# A nanobody interface with SpoIIID

The starting design is a nanobody that lies across a largely helical, acidic face of the sporulation transcriptional regulator SpoIIID. All structures and binding effects here are predicted by computer, and none has been measured.

Target sequence: MNDYIVERVLEISEHVIKTESTVRKVSEMFGVSKSTVHKDLTERLPNINKELAEKVKTILEKNKKERHIRGGIATKNKYLQPKN

Starting design: QWQLVESGGGLVQAGGSLRLSCTASGFILKDYTMGWYRQTAGNEREWVAWIGTLGPTAYADSVKGRFTISRDNAKNTVYLQMNSLKPEDTAVYYCAASDFKTRPRRRWRYWGQGTPVTVSS

Numbering is sequential along each chain. The binder's Thr33 (CDR1) and Trp50 (CDR2) hydrogen-bond to target Glu11, Thr53 to target Glu14, and framework Tyr37 to target Glu7. Binder Trp47, Trp50 and Ala58 cover target Leu10, while CDR3 reaches target Tyr4, Met29 and Phe30.

Each step modifies the baseline, the best design so far. Replacements are always in the binder, and their contact partners are always target residues.

## 1. Positions 99, 101 and 107

CDR3 takes arginine in place of Asp99, glutamate in place of Lys101 and leucine in place of Arg107. Only Arg107 has a steady partner, target Tyr4. The variant ranks far lower. It has no reliable pose, so contacts cannot explain why.

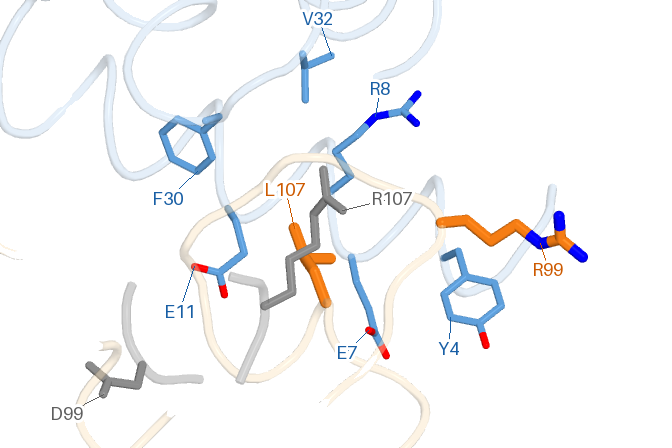
Leucine at 107 and arginine at 99 near target Tyr4, Glu7 and Glu11, with old side chains gray, new ones orange and target residues blue. These views use one predicted model apiece and draw its polar contacts as dashes; the discussion ignores those that don't recur across predictions.

## 2. Positions 57, 58 and 109

This step puts glutamine in place of Thr57, tryptophan in place of Ala58 and asparagine in place of Arg109. The originals meet target Asn49, Leu10 and Glu7 respectively, the last through a salt bridge. Predicted binding is greatly reduced, and no clear placement emerges. Crowding at 58 or the missing charge could contribute.

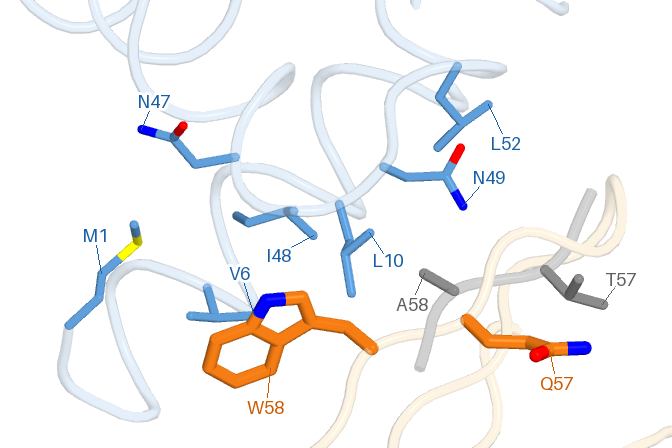
Tryptophan at 58 and glutamine at 57 near target Leu10, Ile48 and Asn49.

## 3. Positions 53, 100 and 105

The replacements are valine in place of Thr53, tyrosine in place of Phe100 and isoleucine in place of Arg105. Thr53 hydrogen-bonds to target Glu14, Phe100 rests on Glu11, and Arg105 meets Phe30 and the Glu28 backbone. The design underperforms badly in silico. Its position on the target is uncertain, as is the cause.

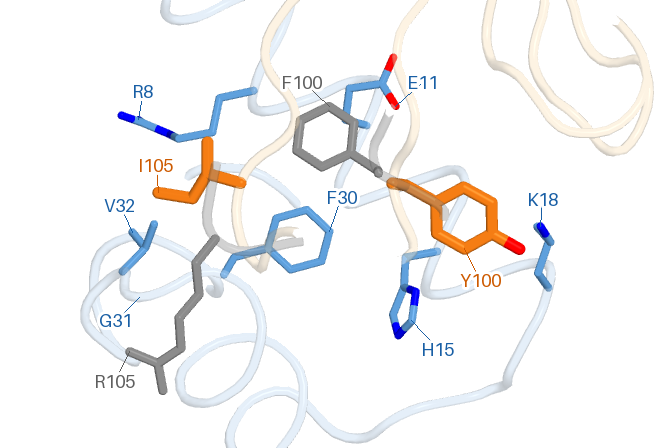
Isoleucine at 105 and tyrosine at 100, overlaid on the baseline pose near target Glu11 and Phe30.

## 4. Positions 52, 58 and 105

Leucine goes in place of both Gly52, which grazes target Glu14, and Ala58, which touches Leu10. Threonine goes in place of Arg105, beside Glu28 and Phe30. The combination is computed to be very unfavorable. No dependable complex forms in the model, perhaps because the leucines overfill small spaces.

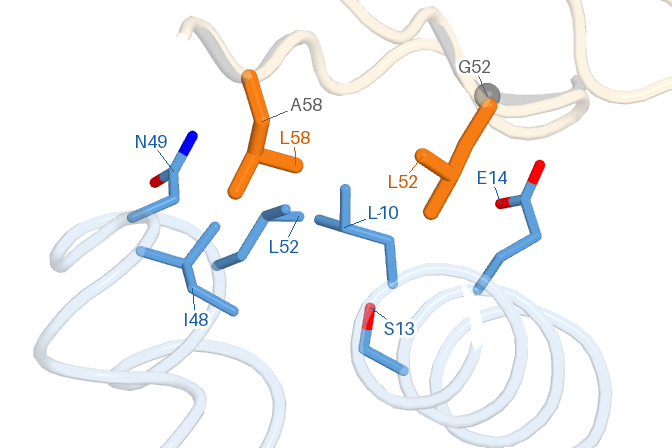
Leucines at 52 and 58, overlaid on the baseline pose near target Leu10 and Glu14.

## 5. Positions 53, 100 and 109

Here the binder has glutamine in place of Thr53, methionine in place of Phe100 and lysine in place of Arg109, whose partners are target Glu14, Glu11 and Glu7 respectively. It ranks lower. Gln53 bonds to Lys18 and Met100 spreads onto Glu14 and His15, but the Glu7 salt bridge disappears. Binder Thr33 and Trp50 also release Glu11, and these losses probably outweigh the gains.

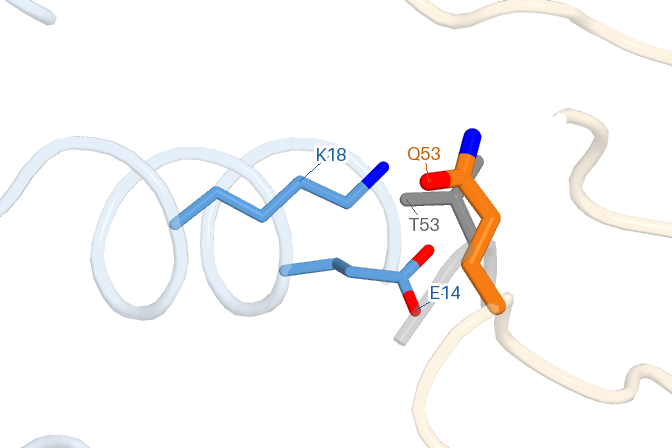
Glutamine in place of Thr53, beside target Glu14 and Lys18.

## 6. Positions 53, 54 and 57

CDR2 receives glutamate in place of Thr53, isoleucine in place of Leu54 and tyrosine in place of Thr57. Leu54 lies against target Ile17 and Lys18, while the threonines bond to Glu14 and Asn49. Predicted binding is reduced. The pose is unresolved, so repulsion between the new glutamate and target Glu14 is only a guess.

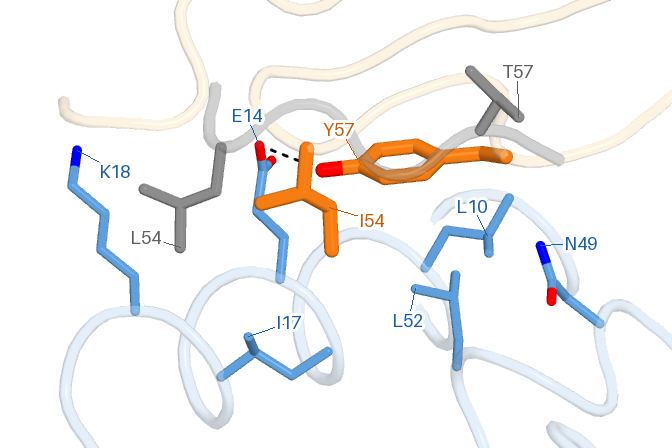
Isoleucine at 54 and tyrosine at 57 near target Ile17, Lys18 and Asn49.

## 7. Positions 53, 54 and 58

Next come serine in place of Thr53, tyrosine in place of Leu54 and valine in place of Ala58. The old residues span target Glu14, Ile17, Lys18 and Leu10. The modelled interface deteriorates. Ser53 keeps the Glu14 bonds, Tyr54 meets Glu14 and Lys18, and Val58 adds Ile48 and Asn49. The likely cost is a shifted pose that parts binder Pro104 from Met29 and breaks the bond from Trp50 to Glu11.

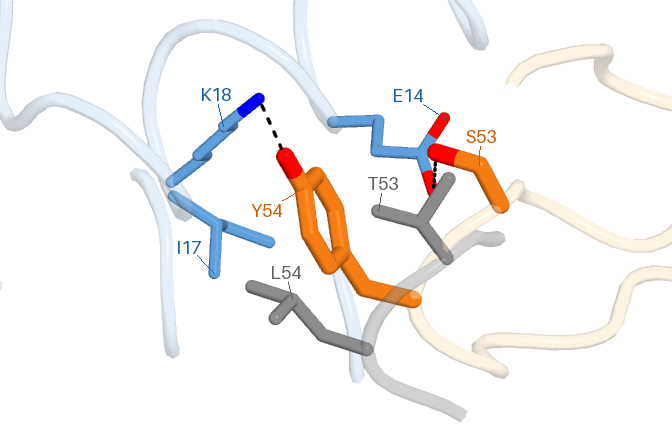
Tyrosine at 54 and serine at 53 beside target Glu14, Ile17 and Lys18.

## 8. Positions 54, 56 and 100

This variant has phenylalanine in place of Leu54, leucine in place of Pro56 and leucine in place of Phe100. Leu54 touches target Ile17 and Lys18, Pro56 touches Leu52, and Phe100 touches Glu11. Predicted binding is improved, and all three replacements enter the baseline.

The pose shifts. Phe54 covers target Glu14, His15, Lys18 and Thr19, Leu56 keeps Leu52, and both backbones bond to Glu14. Leu100 settles among Tyr4, Glu7, Arg8, Glu11 and Phe30, and framework Arg45 gains a salt bridge to Asp3. Removing proline frees a backbone NH, and leucine may fit at 100 better than a ring, but no replacement is tested alone.

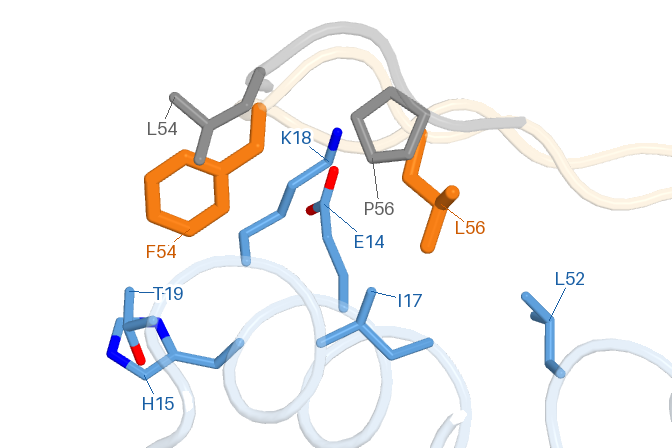
Phenylalanine at 54 and leucine at 56 near target Glu14, Lys18 and Leu52, with the old binder overlaid on the new pose.

## 9. Positions 99, 101 and 107

CDR3 takes leucine in place of Asp99, glycine in place of Lys101 and alanine in place of Arg107. Asp99 sits near the like charge of target Glu11, Lys101 now lies on Met29 and Phe30, and Arg107 on Tyr4. The design underperforms in silico. Leu99 and Ala107 hold nothing steadily and Gly101 only brushes Phe30, so lost packing seems to outweigh any relief of repulsion.

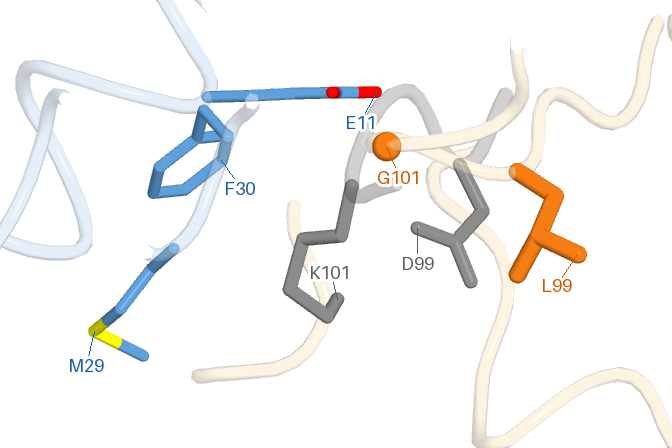
Glycine at 101 and leucine at 99 near target Glu11, Met29 and Phe30.

## 10. Positions 101, 102 and 107

The step places glutamate in place of Lys101, proline in place of Thr102 and leucine in place of Arg107. The first two meet target Met29 and Phe30, with Thr102 hydrogen-bonded to the Met29 backbone, and Arg107 touches Tyr4. Predicted binding is sharply reduced. No trustworthy pose results, though proline's inability to donate those bonds may matter.

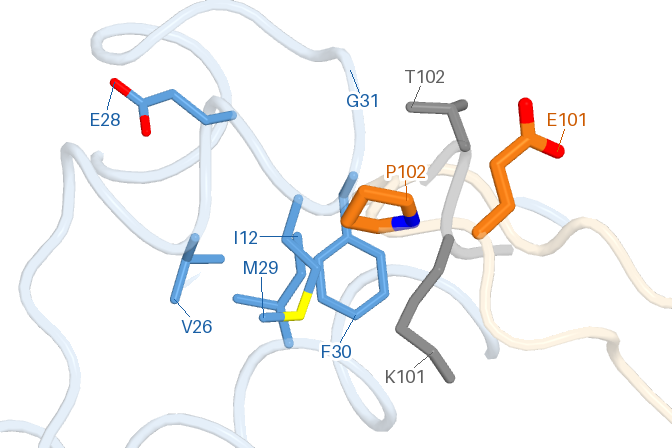
Proline at 102 and glutamate at 101, overlaid on the baseline pose near target Met29 and Phe30.

## 11. Positions 33, 106 and 107

The replacements are serine in place of Thr33, glutamate in place of Arg106 and leucine in place of Arg107. Thr33 bonds to target Glu11, Arg107 touches Tyr4, and Arg106 has no steady partner. The variant outperforms in silico and becomes the baseline.

Ser33 bonds to both Glu7 and Glu11. Glu106 and Leu107 make no lasting contact, and binder Arg105 takes over Tyr4. The smaller serine may place its hydroxyl more easily between the glutamates, although the CDR3 replacements could help indirectly.

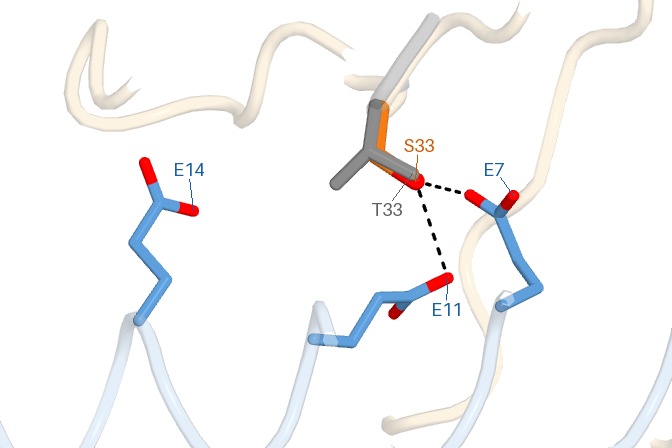
Serine in place of Thr33, near target Glu7, Glu11 and Glu14.

## 12. Positions 99, 101 and 105

Arginine goes in place of Asp99, near target Glu11; glutamate in place of Lys101, on His15, Met29 and Phe30; and glycine in place of Arg105, on Tyr4. The set is computed to be unfavorable. Arg99 and Gly105 make backbone bonds to Glu11 and Phe30, but Glu101 scarcely reaches Phe30. Losing the links from binder Ser33 to Glu7 and Arg45 to Asp3 may add to the cost.

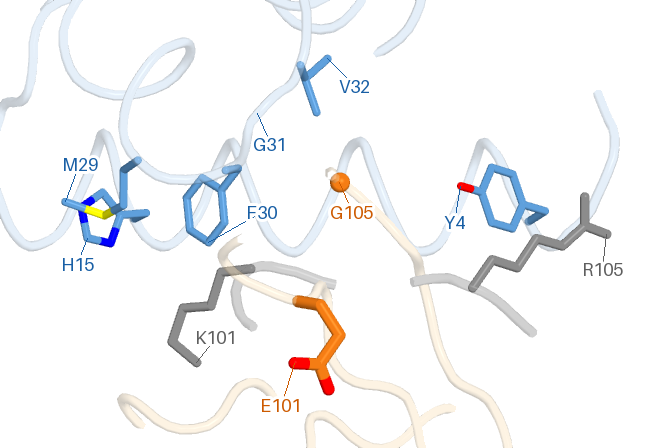
Glutamate at 101 and glycine at 105 near target Tyr4, Met29 and Phe30.

## 13. Positions 102, 104 and 105

This step puts proline in place of Thr102, arginine in place of Pro104 and glycine in place of Arg105. In this baseline only Arg105 has a steady partner, target Tyr4. The result ranks lower. Gly105 bonds to the Phe30 backbone, while Pro102 and Arg104 merely skim that area. Binder Ser33 loses its Glu7 bond, suggesting that reshaping CDR3 disturbs the central contacts.

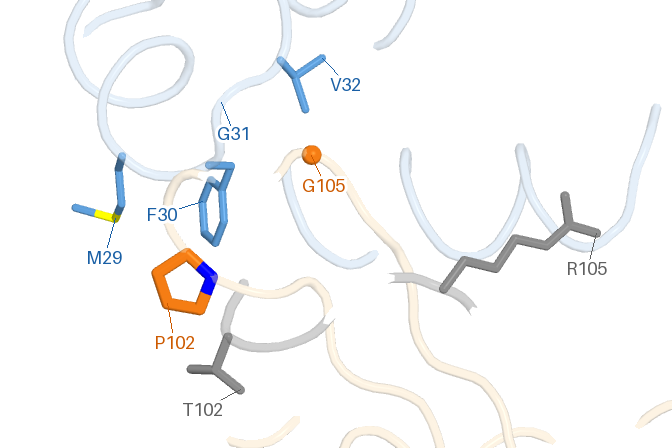
Glycine at 105 and proline at 102 near target Met29 and Phe30, with the old binder overlaid on the new pose.

## 14. Positions 99, 101 and 108

The binder receives arginine in place of Asp99, glutamate in place of Lys101 and threonine in place of Trp108. Asp99 neighbors target Glu11, Lys101 touches His15, Met29 and Phe30, and Trp108 has no regular contact. Predicted binding is essentially unchanged, and the baseline stays.

None of the new residues holds the target, but gains elsewhere, such as binder Arg105 bonding to the Gly31 backbone, may offset the losses. Step 12 shares the first two replacements, which casts suspicion on its glycine at 105.

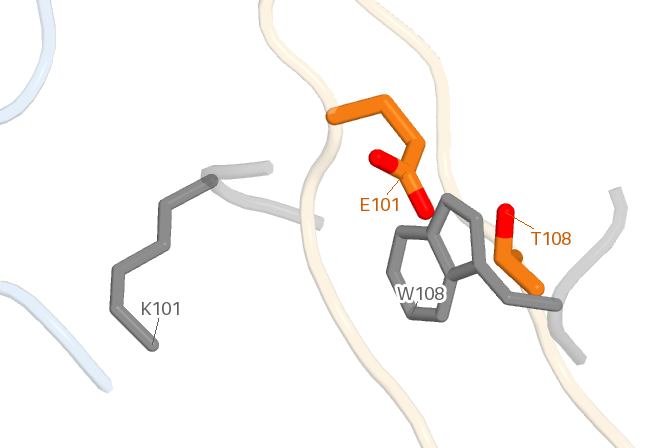
Glutamate at 101 and threonine at 108, with the old binder overlaid on the new pose and no target residue near enough to draw.

## 15. Positions 53, 54 and 105

Here serine goes in place of Thr53, leucine in place of Phe54 and glycine in place of Arg105. Thr53 bonds to target Glu14, Phe54 covers Glu14, His15, Lys18 and Thr19, and Arg105 touches Tyr4. The modelled interface deteriorates. The backbone bonds to Glu14 survive, but Leu54 misses His15 and Thr19, and Gly105 hardly reaches Tyr4. Thinner packing is the likely reason.

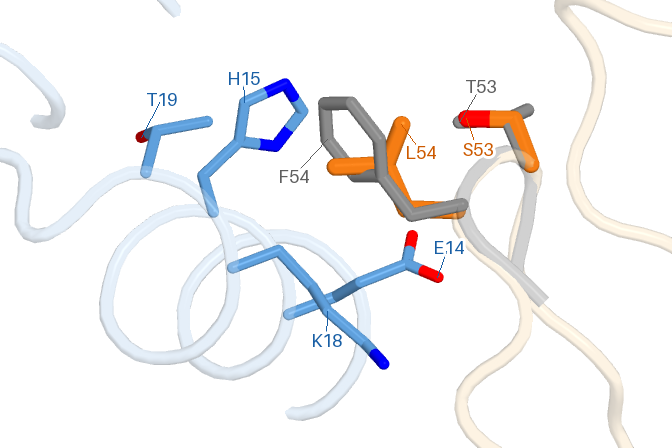
Leucine at 54 and serine at 53 beside target Glu14, His15, Lys18 and Thr19.

## 16. Positions 53, 58 and 100

The variant carries lysine in place of Thr53, glutamine in place of Ala58 and tyrosine in place of Leu100. Thr53 bonds to target Glu14, Ala58 grazes Leu10, Asn49 and Leu52, and Leu100 sits between the first helix and Phe30. It ranks far lower.

Gln58 gains bonds to Ile48 and Asn49, but the pose moves and Tyr100 retains only Glu11 and Phe30. The ring may be too bulky for the leucine's site.

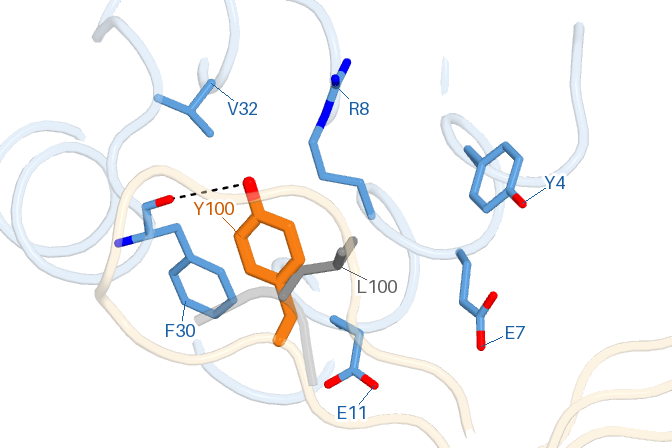
Tyrosine in place of Leu100, near target Tyr4, Arg8, Glu11 and Phe30.

## 17. Positions 50, 54 and 98

Next are valine in place of Trp50, asparagine in place of Phe54 and tyrosine in place of Ser98. Trp50 bonds to target Glu7 and covers Leu10, Glu11 and Glu14. Phe54 lies around His15 and Lys18, and Ser98 meets Glu7 and Glu11. The combination is computed to be strongly unfavorable. The model finds no convincing pose, plausibly because both aromatic surfaces are gone.

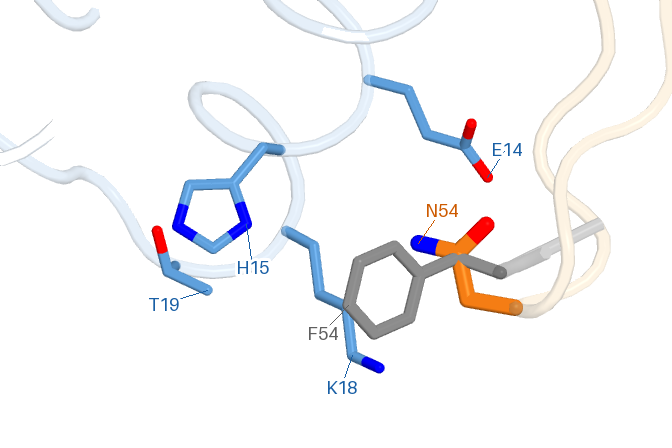
Asparagine in place of Phe54, near target Glu14, His15, Lys18 and Thr19.

## 18. Positions 50, 55 and 100

This step has arginine in place of Trp50, lysine in place of Gly55 and glutamine in place of Leu100. Trp50 and Leu100 both contact target Glu7 and Glu11, and the Gly55 backbone bonds to Glu14. Predicted binding is greatly reduced.

Arg50 forms salt bridges with Glu7 and Glu14, and Lys55 keeps the backbone bond, but Gln100 touches only Arg8 and Glu11. Matching charge apparently cannot substitute for nonpolar packing here.

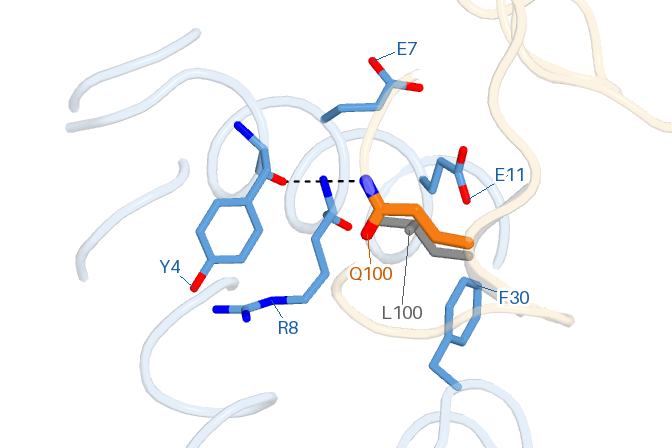
Glutamine in place of Leu100, near target Tyr4, Arg8, Glu11 and Phe30.

## 19. Positions 50, 56 and 105

Leucine goes in place of Trp50, over target Glu7, Leu10, Glu11 and Glu14; methionine in place of Leu56, on Glu14, Lys18 and Leu52; and valine in place of Arg105, on Tyr4. The design underperforms by a wide margin in silico.

Met56 keeps those partners and adds Ile17, whereas Val105 only grazes Tyr4 and Leu50 reaches just Val6 and Glu7. Binder Trp47 also leaves Leu10. Losing the tryptophan at 50 is the likeliest cause.

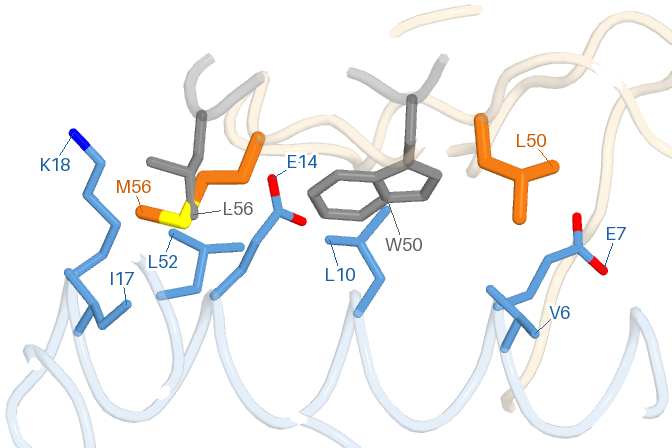
Methionine at 56 and leucine at 50 near target Glu7, Leu10, Glu14 and Leu52.

## The final design and what the target favors

The best design comes from step 11 and ranks far higher than the start, with moderate confidence in its predicted interface. It carries Ser33, Phe54, Leu56, Leu100, Glu106 and Leu107.

Final sequence: QWQLVESGGGLVQAGGSLRLSCTASGFILKDYSMGWYRQTAGNEREWVAWIGTFGLTAYADSVKGRFTISRDNAKNTVYLQMNSLKPEDTAVYYCAASDLKTRPRELWRYWGQGTPVTVSS

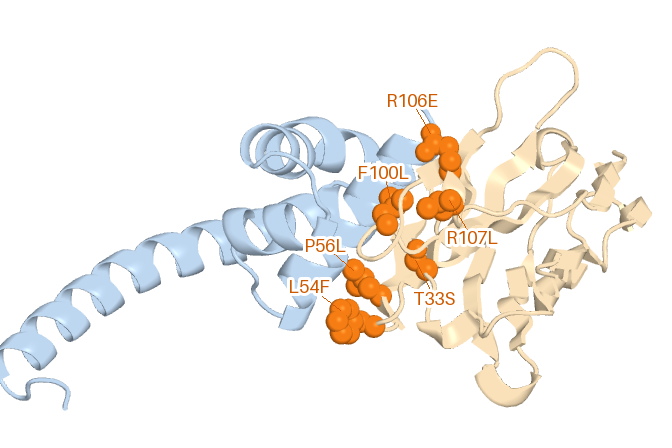
The final complex, with the target pale blue, the binder pale orange and side chains that differ from the start as orange spheres.

The predictions favor meeting target Glu7, Glu11 and Glu14 with neutral hydrogen-bond donors: small hydroxyls at binder positions 33 and 98, Tyr37, Trp50 and the backbone of 53 to 56. Around these they favor nonpolar packing, with tryptophans at 47 and 50 over target Leu10, phenylalanine at 54, and leucines at 56 and 100. Salt bridges sit at the edges, from binder Arg45 to target Asp3 and binder Lys64 to target Glu51.

Because replacements come in groups, single-position lessons remain inferences. The predictions disfavor variants that remove Trp50, enlarge Ala58, put tyrosine or glutamine at 100, or shorten Arg105, even when those variants gain hydrogen bonds or salt bridges.